Engineer: The starting design is an antibody Fv against a STAS domain-containing protein from Oceanospirillaceae.

The target sequence is MSVPTLTADGSNRALLRGDLTLATVTPLARRGCCLISAAEDSWTVDMSGVEQVSSAAVALLLNWYRYCQQRELTLSIVAMPERLRPILAISDLQPLFEPLLTPSQ

The starting heavy and light chains are VH: EVQLVESGGGLVQPGGSLRLSCATSGFTFSIPRMSWVRQAPGKGLVWIGEVSSRRGRVNYTPSLKDQFTISRDNAKNTLYLQMNSLRAEDTAVYYCTRRYFSLDPFGLRGFDYWGQGTLVTVSS VL: DIQMTQSPSSLSASVGDRVTITCRASQDILGFVNWYQQKPGKAPKLLIYYDDYLQSGVPSRFSGSGSGTDFTFTISSLQPEDIATYYCQQSYGLRLTFGQGTKLEIK

Computed backbone of the complex, before any changes:
Amino acid sequence: MSVPTLTADGSNRALLRGDLTLATVTPLARRGCCLISAAEDSWTVDMSGVEQVSSAAVALLLNWYRYCQQRELTLSIVAMPERLRPILAISDLQPLFEPLLTPSQ
Amino acid sequence: EVQLVESGGGLVQPGGSLRLSCATSGFTFSIPRMSWVRQAPGKGLVWIGEVSSRRGRVNYTPSLKDQFTISRDNAKNTLYLQMNSLRAEDTAVYYCTRRYFSLDPFGLRGFDYWGQGTLVTVSS
Amino acid sequence: DIQMTQSPSSLSASVGDRVTITCRASQDILGFVNWYQQKPGKAPKLLIYYDDYLQSGVPSRFSGSGSGTDFTFTISSLQPEDIATYYCQQSYGLRLTFGQGTKLEIK
């Protein structure tokens, strides 16, 4: 089980790594909001280092999306794991997230 | 030594304009976000607005947006507040202050240095 | 925008007392609260940021705590030099707001 990390990569971008489970995501929610608070115009989370995911990952991304909206920022998500797409579909969140997604590289 | 020194305050008639300056030294001016905060006599602190460090974006308290313009000149290490259409309720001490992004803990910190303030009196 | 309701508006206490001031935010602000001290005729001074982080050079008798919408500022043993007005301030929102202040006097 990889311990998740969220690391700043400039003022508008962060790298998310490791396992996103109910046990691991709570500290990341606040940490991401701290990074978002310093961003301007947009904030990008790169998920290329994410390993295991669950519905907790969707909750985490939704928390960050809501905060970005409050900050008048555009959220962008790079390399979201494909395993999250079914979860977005059953939660009726697909239309919300699709405009935010960018493929890896 | 960090210094923030406001200037340009004084007596002005209602409807008038005034430009405040905040001269800074002792830090790299282009890094922190810079804010103006005012305090009417005997009253609390009211945030006016803040200019970002990199892109120059300014956010304002909505009720003040049409009246005040904040700008920064990184070459001169100076923050400005242009105040227009002044009214008696704009009488206050105007403070210049800054806040930094920090890596530990992550995010923007509080306002860690303040100028001494400059008094603006709007009276007919 | 996010309202910060600070209480009490004024407080009188004796040297050595434990002093508590509270701030209530109009929404969850994730601990993005700062606390300032302002002595008469002086600019505000940052004491606490991010809910419970002590600013460098600030005595350890000052502390912050809280979660969600409710935040508390504490002076564990009041000293004569702590006479001041204290302000909370949220930094969660795009536009920053202060509480209305708490004036602290020595009895």

How does it sit?

Analyst: The structures and every shift in binding here are computed predictions, with no measurement to confirm them. Numbering runs sequentially along each chain.

The Fv covers two helical stretches of the target and neighbouring loops. In CDR-H3, heavy Phe101, Phe106 and Leu108 lie along the target's Arg31, Leu35, Ser37 and Ala38. Light Leu30 and Phe32 meet the same helix around Arg30, Cys33 and Cys34. Light residues 92 to 95, in CDR-L3, face the target's Tyr67, Gln70, Arg71 and Glu72, while CDR-H2 reaches its acidic Glu40 and Asp41.

Engineer: What does the first trial, light F32L, do?

Analyst: It ranks lower than the start. The ring of light Phe32 rests against target Arg30, Cys33 and Cys34, whereas the leucine variant has no reliable pose. A smaller, branched side chain probably cannot cover that stretch of helix. Phenylalanine stays.

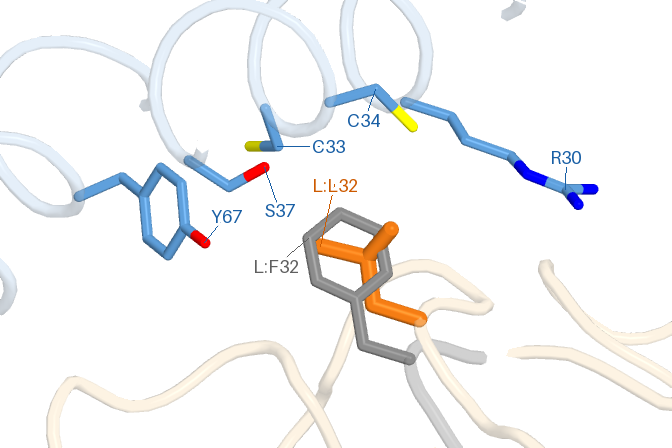
Light F32L beside target Arg30, Cys33, Cys34, Ser37 and Tyr67, with the old side chain gray, the new one orange and target residues blue. Throughout, dashed lines are the polar contacts of just the one model drawn; the text goes by what most predictions agree on, which may be fewer bonds.

Engineer: And heavy F101L together with heavy F106Q?

Analyst: The modelled interface deteriorates. Heavy Leu101 keeps target Ala38 but loses Leu35, and heavy Gln106 gives up the ring's packing on Arg31 and Leu35. Heavy Leu108 also leaves Ala38. New contacts appear, from heavy Arg54 to target Ser11 and from light Tyr50 to Arg30 and Cys34, but apparently do not compensate. Uncovering hydrophobic Leu35 is a plausible cost, though the swaps cannot be judged separately. Both are dropped.

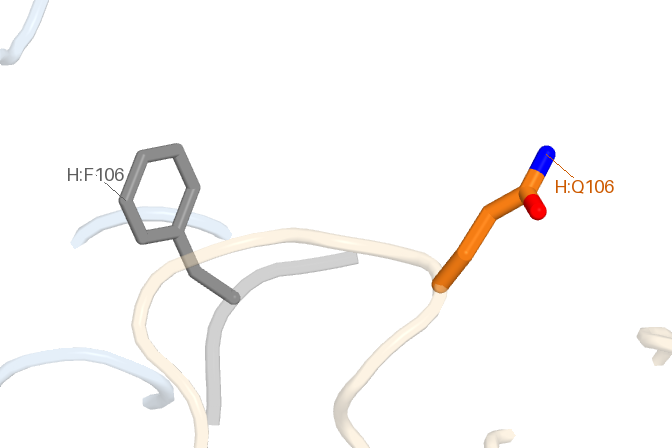
Heavy F106Q, with the old binder laid onto the new pose and no target residue near enough to draw.

Engineer: What about heavy R54Y?

Analyst: The ranking hardly moves. Heavy Arg54, in CDR-H2, only grazes target Ser11 and Glu40, and tyrosine finds no lasting contact. There seems to be little to lose here in this design, and the parent sequence, meaning the best so far, is unchanged.

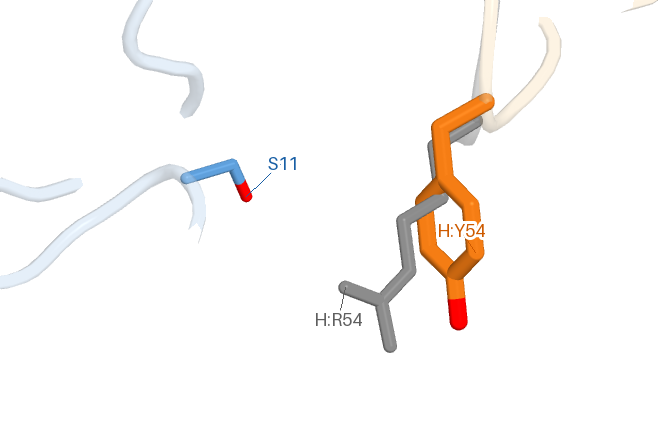
Heavy R54Y near target Ser11.

Engineer: How does heavy R33V fare?

Analyst: It ranks lower, so arginine remains. Heavy Arg33, in CDR-H1, hydrogen-bonds to the backbone of target Ala38, although it sits near the like-charged Arg71. Valine removes that charge but can neither reach as far nor donate a side-chain hydrogen bond, and the pose becomes uncertain. The bond seems worth more than any repulsion costs.

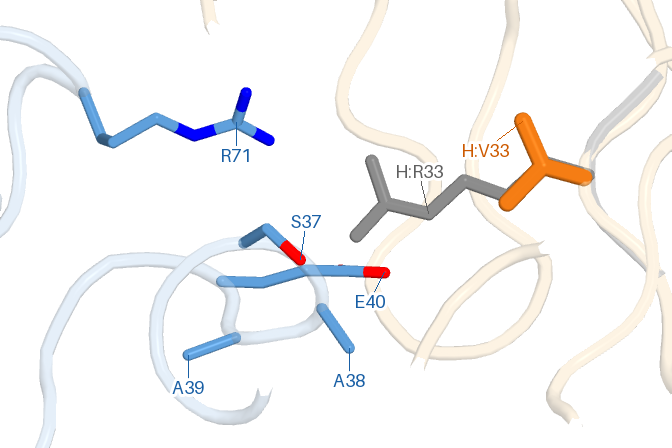
Heavy R33V, laid onto the earlier design's pose, with target Ser37, Ala38, Ala39, Glu40 and Arg71.

Engineer: Suppose heavy L103S comes with light Y50M.

Analyst: The modelled interface improves, and both swaps enter the parent sequence. Heavy position 103, in CDR-H3, has no stable target contact before or after. In CDR-L2, light Tyr50 brushes target Arg30, and methionine makes no consistent contact. Heavy Arg99 no longer sits close to target Arg71, which might ease repulsion, but the contacts do not really explain the gain or say which swap provides it.

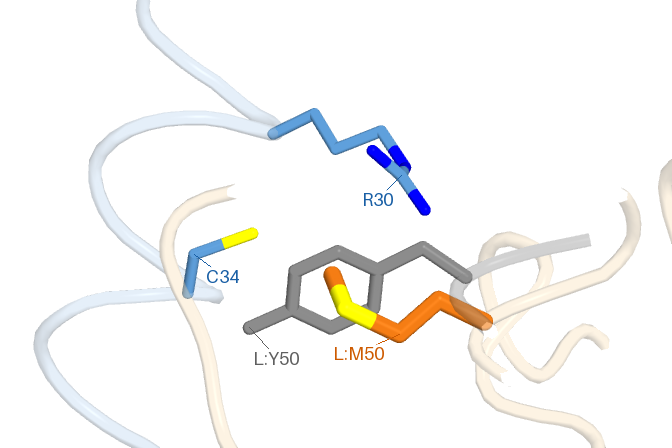
Light Y50M near target Arg30 and Cys34.

Engineer: What happens with light L94F?

Analyst: It ranks far lower and is discarded. Light Leu94 fits against target Arg71 and Glu72, whose side chains offer nonpolar stems beneath their charged tips. With phenylalanine there is no dependable pose, suggesting that a rigid ring does not fit where the leucine does.

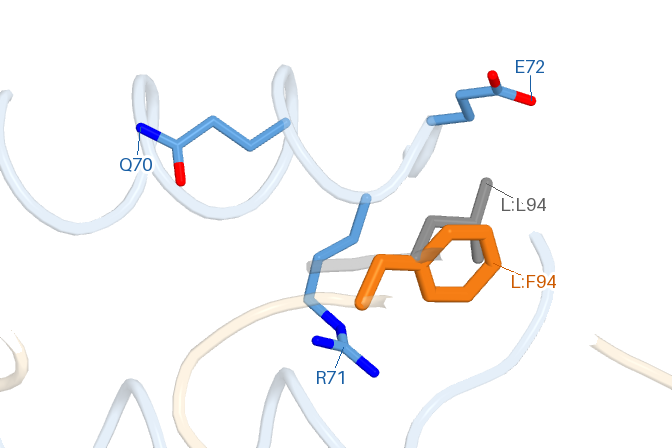
Light L94F with target Gln70, Arg71 and Glu72.

Engineer: And light Y92L?

Analyst: The modelled interface deteriorates sharply, so tyrosine is retained. Light Tyr92 lies against target Tyr67 and Gln70, hydrogen-bonds to Gln70, and makes backbone hydrogen bonds with Tyr67 and Arg71. The leucine variant has no trustworthy placement. Leucine could in principle make the backbone bonds, so the tyrosine side chain probably helps hold the loop where they can form.

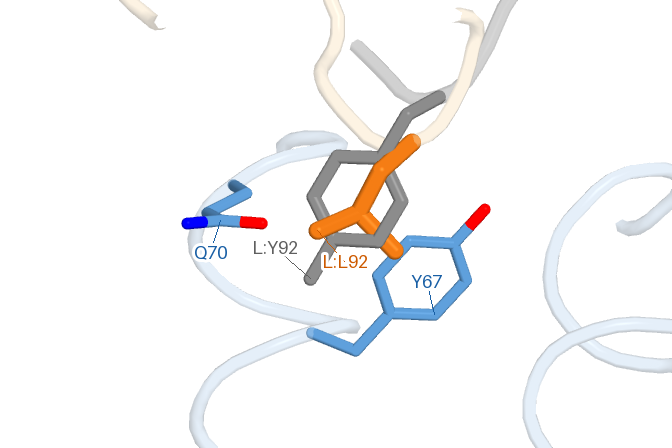
Light Y92L with target Tyr67 and Gln70.

Engineer: What comes of heavy S52T?

Analyst: This one ranks higher and becomes the parent sequence. Heavy Ser52 by now hydrogen-bonds to target Glu40. Threonine keeps that bond and also packs against the glutamate, while heavy Arg54 and Arg55 gain backbone hydrogen bonds to it. The extra methyl group may fill a small gap and steady CDR-H2 around Glu40.

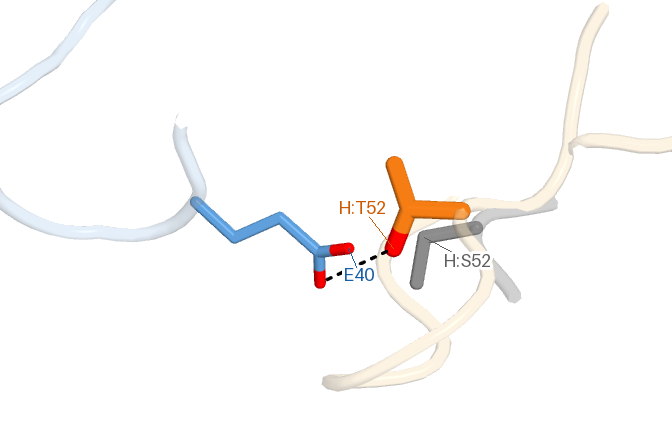
Heavy S52T beside target Glu40.

Engineer: Then what about heavy T52V?

Analyst: Valine ranks lower, and threonine stays. Heavy Val52 makes only glancing contact with target Glu40. The backbone bonds from heavy Arg54 and Arg55 to Glu40 disappear, as does the bond from Arg54 to target Ser11, although heavy Phe106 picks up target Ala8. Valine has nearly threonine's shape with a methyl in place of the hydroxyl, so the comparison points to that hydroxyl as an anchor for the loop.

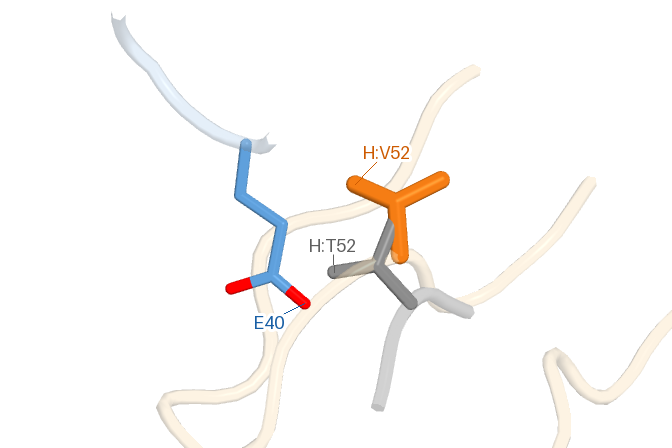
Heavy T52V beside target Glu40.

Engineer: How do heavy R54D and light L30E work together?

Analyst: The modelled interface deteriorates, and neither is kept. In the current parent sequence, heavy Arg54 engages target Ser11 and Glu40. Aspartate holds neither, and heavy Arg55 loses its backbone bond to Glu40. Light Glu30 keeps the backbone bond to target Arg30 but loses leucine's packing on Cys33. An acid near Glu40 may be repelled, and a charged side chain suits Cys33 poorly, so either swap could be responsible.

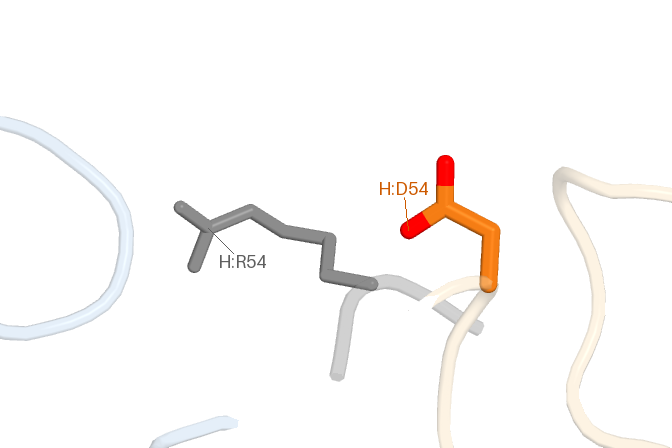
Heavy R54D, with the old binder laid onto the new pose and no target residue within drawing range.

Engineer: What does light L94Y give?

Analyst: A far lower ranking, leaving the parent sequence as it is. Light Leu94 rests on target Glu72, and with tyrosine the complex has no convincing pose. Adding a hydroxyl does not rescue the ring, which strengthens the inference that aromatic bulk is the difficulty here.

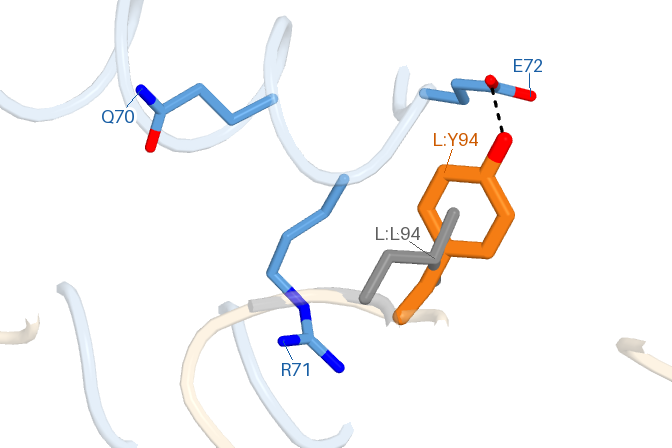
Light L94Y with target Gln70, Arg71 and Glu72.

Engineer: And light F32L on the current parent sequence?

Analyst: The modelled interface deteriorates greatly, and the swap is again rejected. Light Phe32 now spans target Arg30, Cys33, Cys34 and Tyr67, while leucine merely skims Cys34 and Tyr67. Heavy Arg54 gains a hydrogen bond to target Asn12 and heavy Phe106 reaches Ala8, but these seem poor substitutes for a ring bridging both helices.

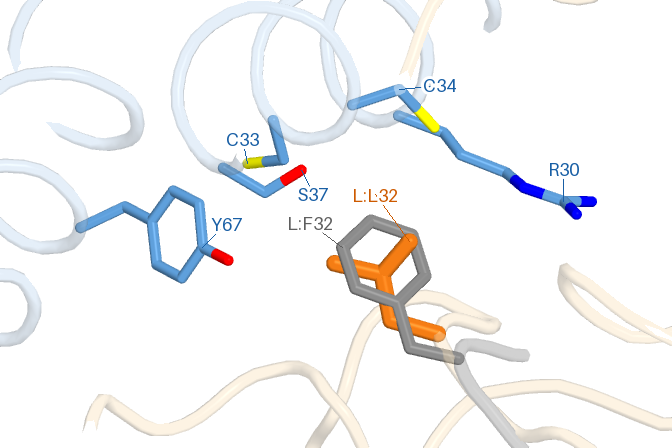
Light F32L among target Arg30, Cys33, Cys34, Ser37 and Tyr67.

Engineer: What about heavy R55F with light L30F?

Analyst: That pair ranks much lower and is set aside. Heavy Phe55 keeps the backbone bond and packing at target Glu40, but loses arginine's salt bridge and packing with Asp41. Light Phe30 keeps the backbone bond to target Arg30 but no longer lies on Cys33. Leaving Asp41 without its positive partner could be costly, though the trial cannot divide the loss between the swaps.

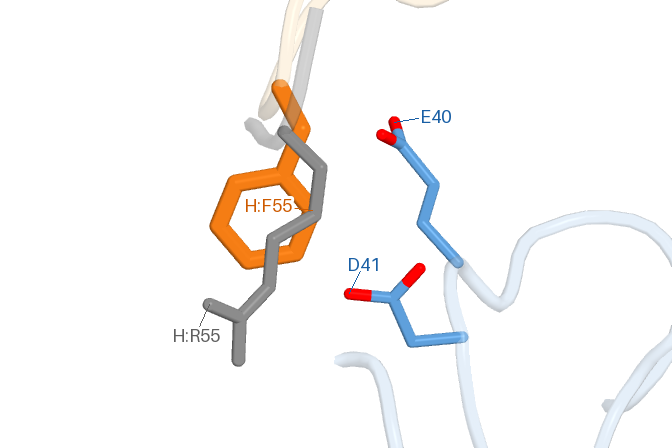
Heavy R55F with target Glu40 and Asp41.

Engineer: How does light G93W turn out?

Analyst: It ranks far below the parent sequence, so glycine remains. Light Gly93 makes a backbone hydrogen bond to target Arg71. Tryptophan trades this for packing on Tyr67 and Gln70, and light Ser91 takes up a backbone bond to Arg71. Light Leu94 loses target Glu72, while heavy Arg33 and Leu108 shift from target Ala38 to Ser37. The large ring appears to displace the fit across both chains, so new contacts alone are no sign of progress.

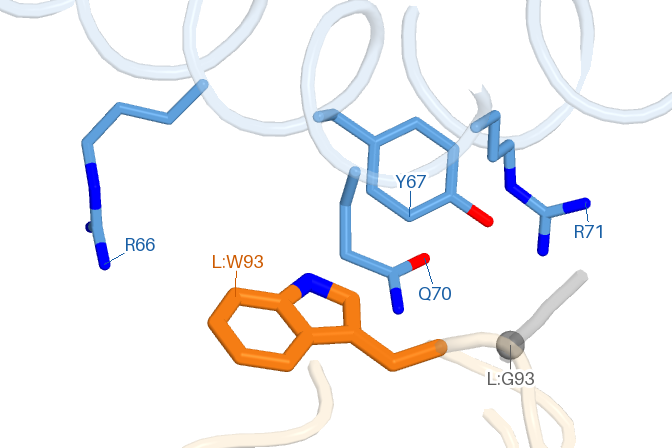
Light G93W with target Arg66, Tyr67, Gln70 and Arg71.

Engineer: And light S91A?

Analyst: The modelled interface is about as good as before, and the swap is not adopted. Light Ser91 is only just in touch with target Tyr67 and Arg71, and alanine with Arg71 alone. This hydroxyl seems to contribute little.

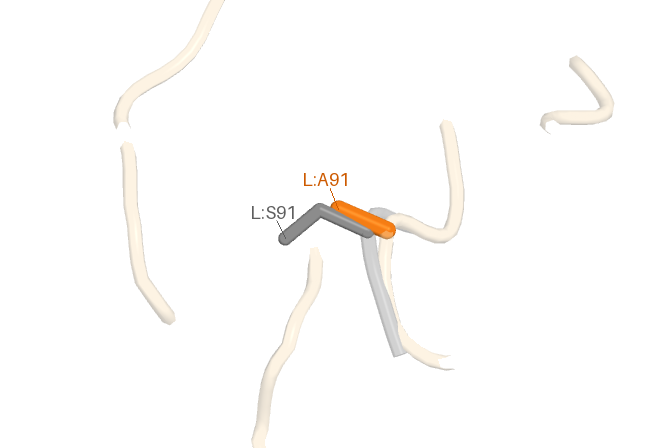
Light S91A, with no target residue close enough to show.

Engineer: What does heavy L108I do?

Analyst: The modelled interface improves, and isoleucine joins the parent sequence. The packing of heavy residue 108 moves from target Ala38 to Ser37. Heavy Phe101 also reaches Ser37, heavy Arg33 gains a hydrogen bond to its backbone, and light Met50 settles on target Cys34. Isoleucine is the same size as leucine but branches nearer the backbone, which may seat CDR-H3 more snugly against the helix.

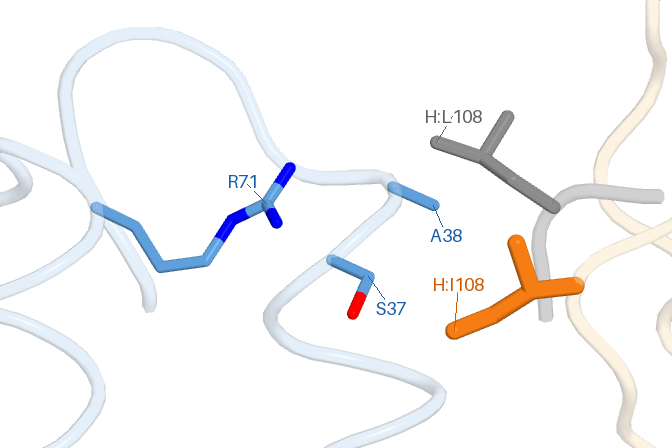
Heavy L108I with target Ser37, Ala38 and Arg71.

Engineer: And heavy F106Y?

Analyst: It ranks about level, and phenylalanine stays. Heavy Tyr106 keeps the ring's packing on target Arg31 and Leu35 and adds Ala8 and Cys34. However, heavy Arg54 stops packing on target Ser11 and light Met50 leaves Cys34. The gains and losses may simply cancel.

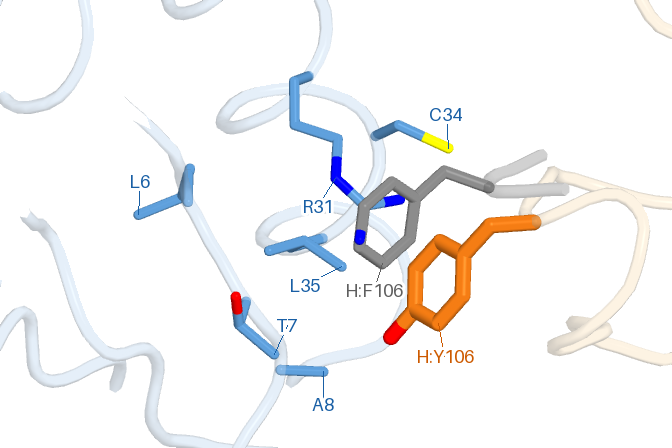
Heavy F106Y with target Leu6, Thr7, Ala8, Arg31, Cys34 and Leu35.

Engineer: Which design is best overall?

Analyst: The one carrying heavy S52T, L103S and L108I with light Y50M. It ranks far higher than the start, and its interface is predicted with confidence.

Its chains are VH: EVQLVESGGGLVQPGGSLRLSCATSGFTFSIPRMSWVRQAPGKGLVWIGEVTSRRGRVNYTPSLKDQFTISRDNAKNTLYLQMNSLRAEDTAVYYCTRRYFSSDPFGIRGFDYWGQGTLVTVSS VL: DIQMTQSPSSLSASVGDRVTITCRASQDILGFVNWYQQKPGKAPKLLIYMDDYLQSGVPSRFSGSGSGTDFTFTISSLQPEDIATYYCQQSYGLRLTFGQGTKLEIK

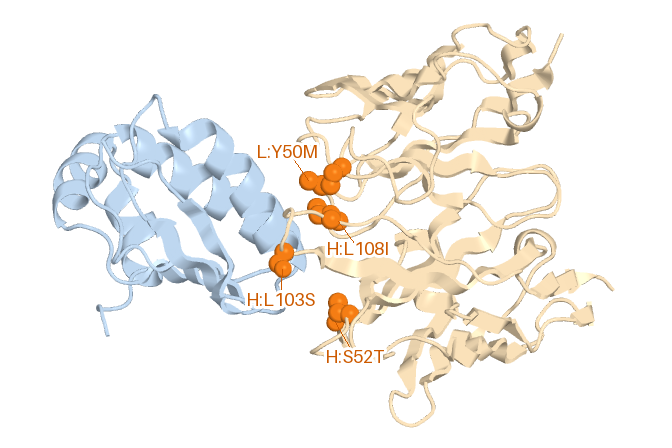
The whole final complex, with the target pale blue, the binder pale orange and side chains that differ from the start as orange spheres.

Engineer: So what does this target want from a binder?

Analyst: Against the helix running from target Arg30 to Ala38, the predictions favor nonpolar cover: phenylalanine at light 32 and isoleucine at heavy 108. They also support keeping the rings at heavy 101 and 106 and leucine at light 30, although the evidence comes from paired swaps, and tyrosine serves equally at heavy 106. Heavy Arg33 supplies hydrogen bonds to the target backbone from Ser37 to Ala39, despite the nearby Arg71.

At target Glu40 and Asp41, they favor a small hydroxyl side chain at heavy 52, preferably threonine, with heavy Arg55 probably worth keeping for its salt bridge. From target Tyr67 to Glu72, they favor light Tyr92, Gly93 and Leu94 as they stand.

The swaps to avoid are leucine for the rings at light 32 or 92, aromatic bulk at light 93 or 94, and valine at heavy 33 or 52. At the positions that carry this interface, the predicted gains come from small changes of shape that preserve the existing chemistry.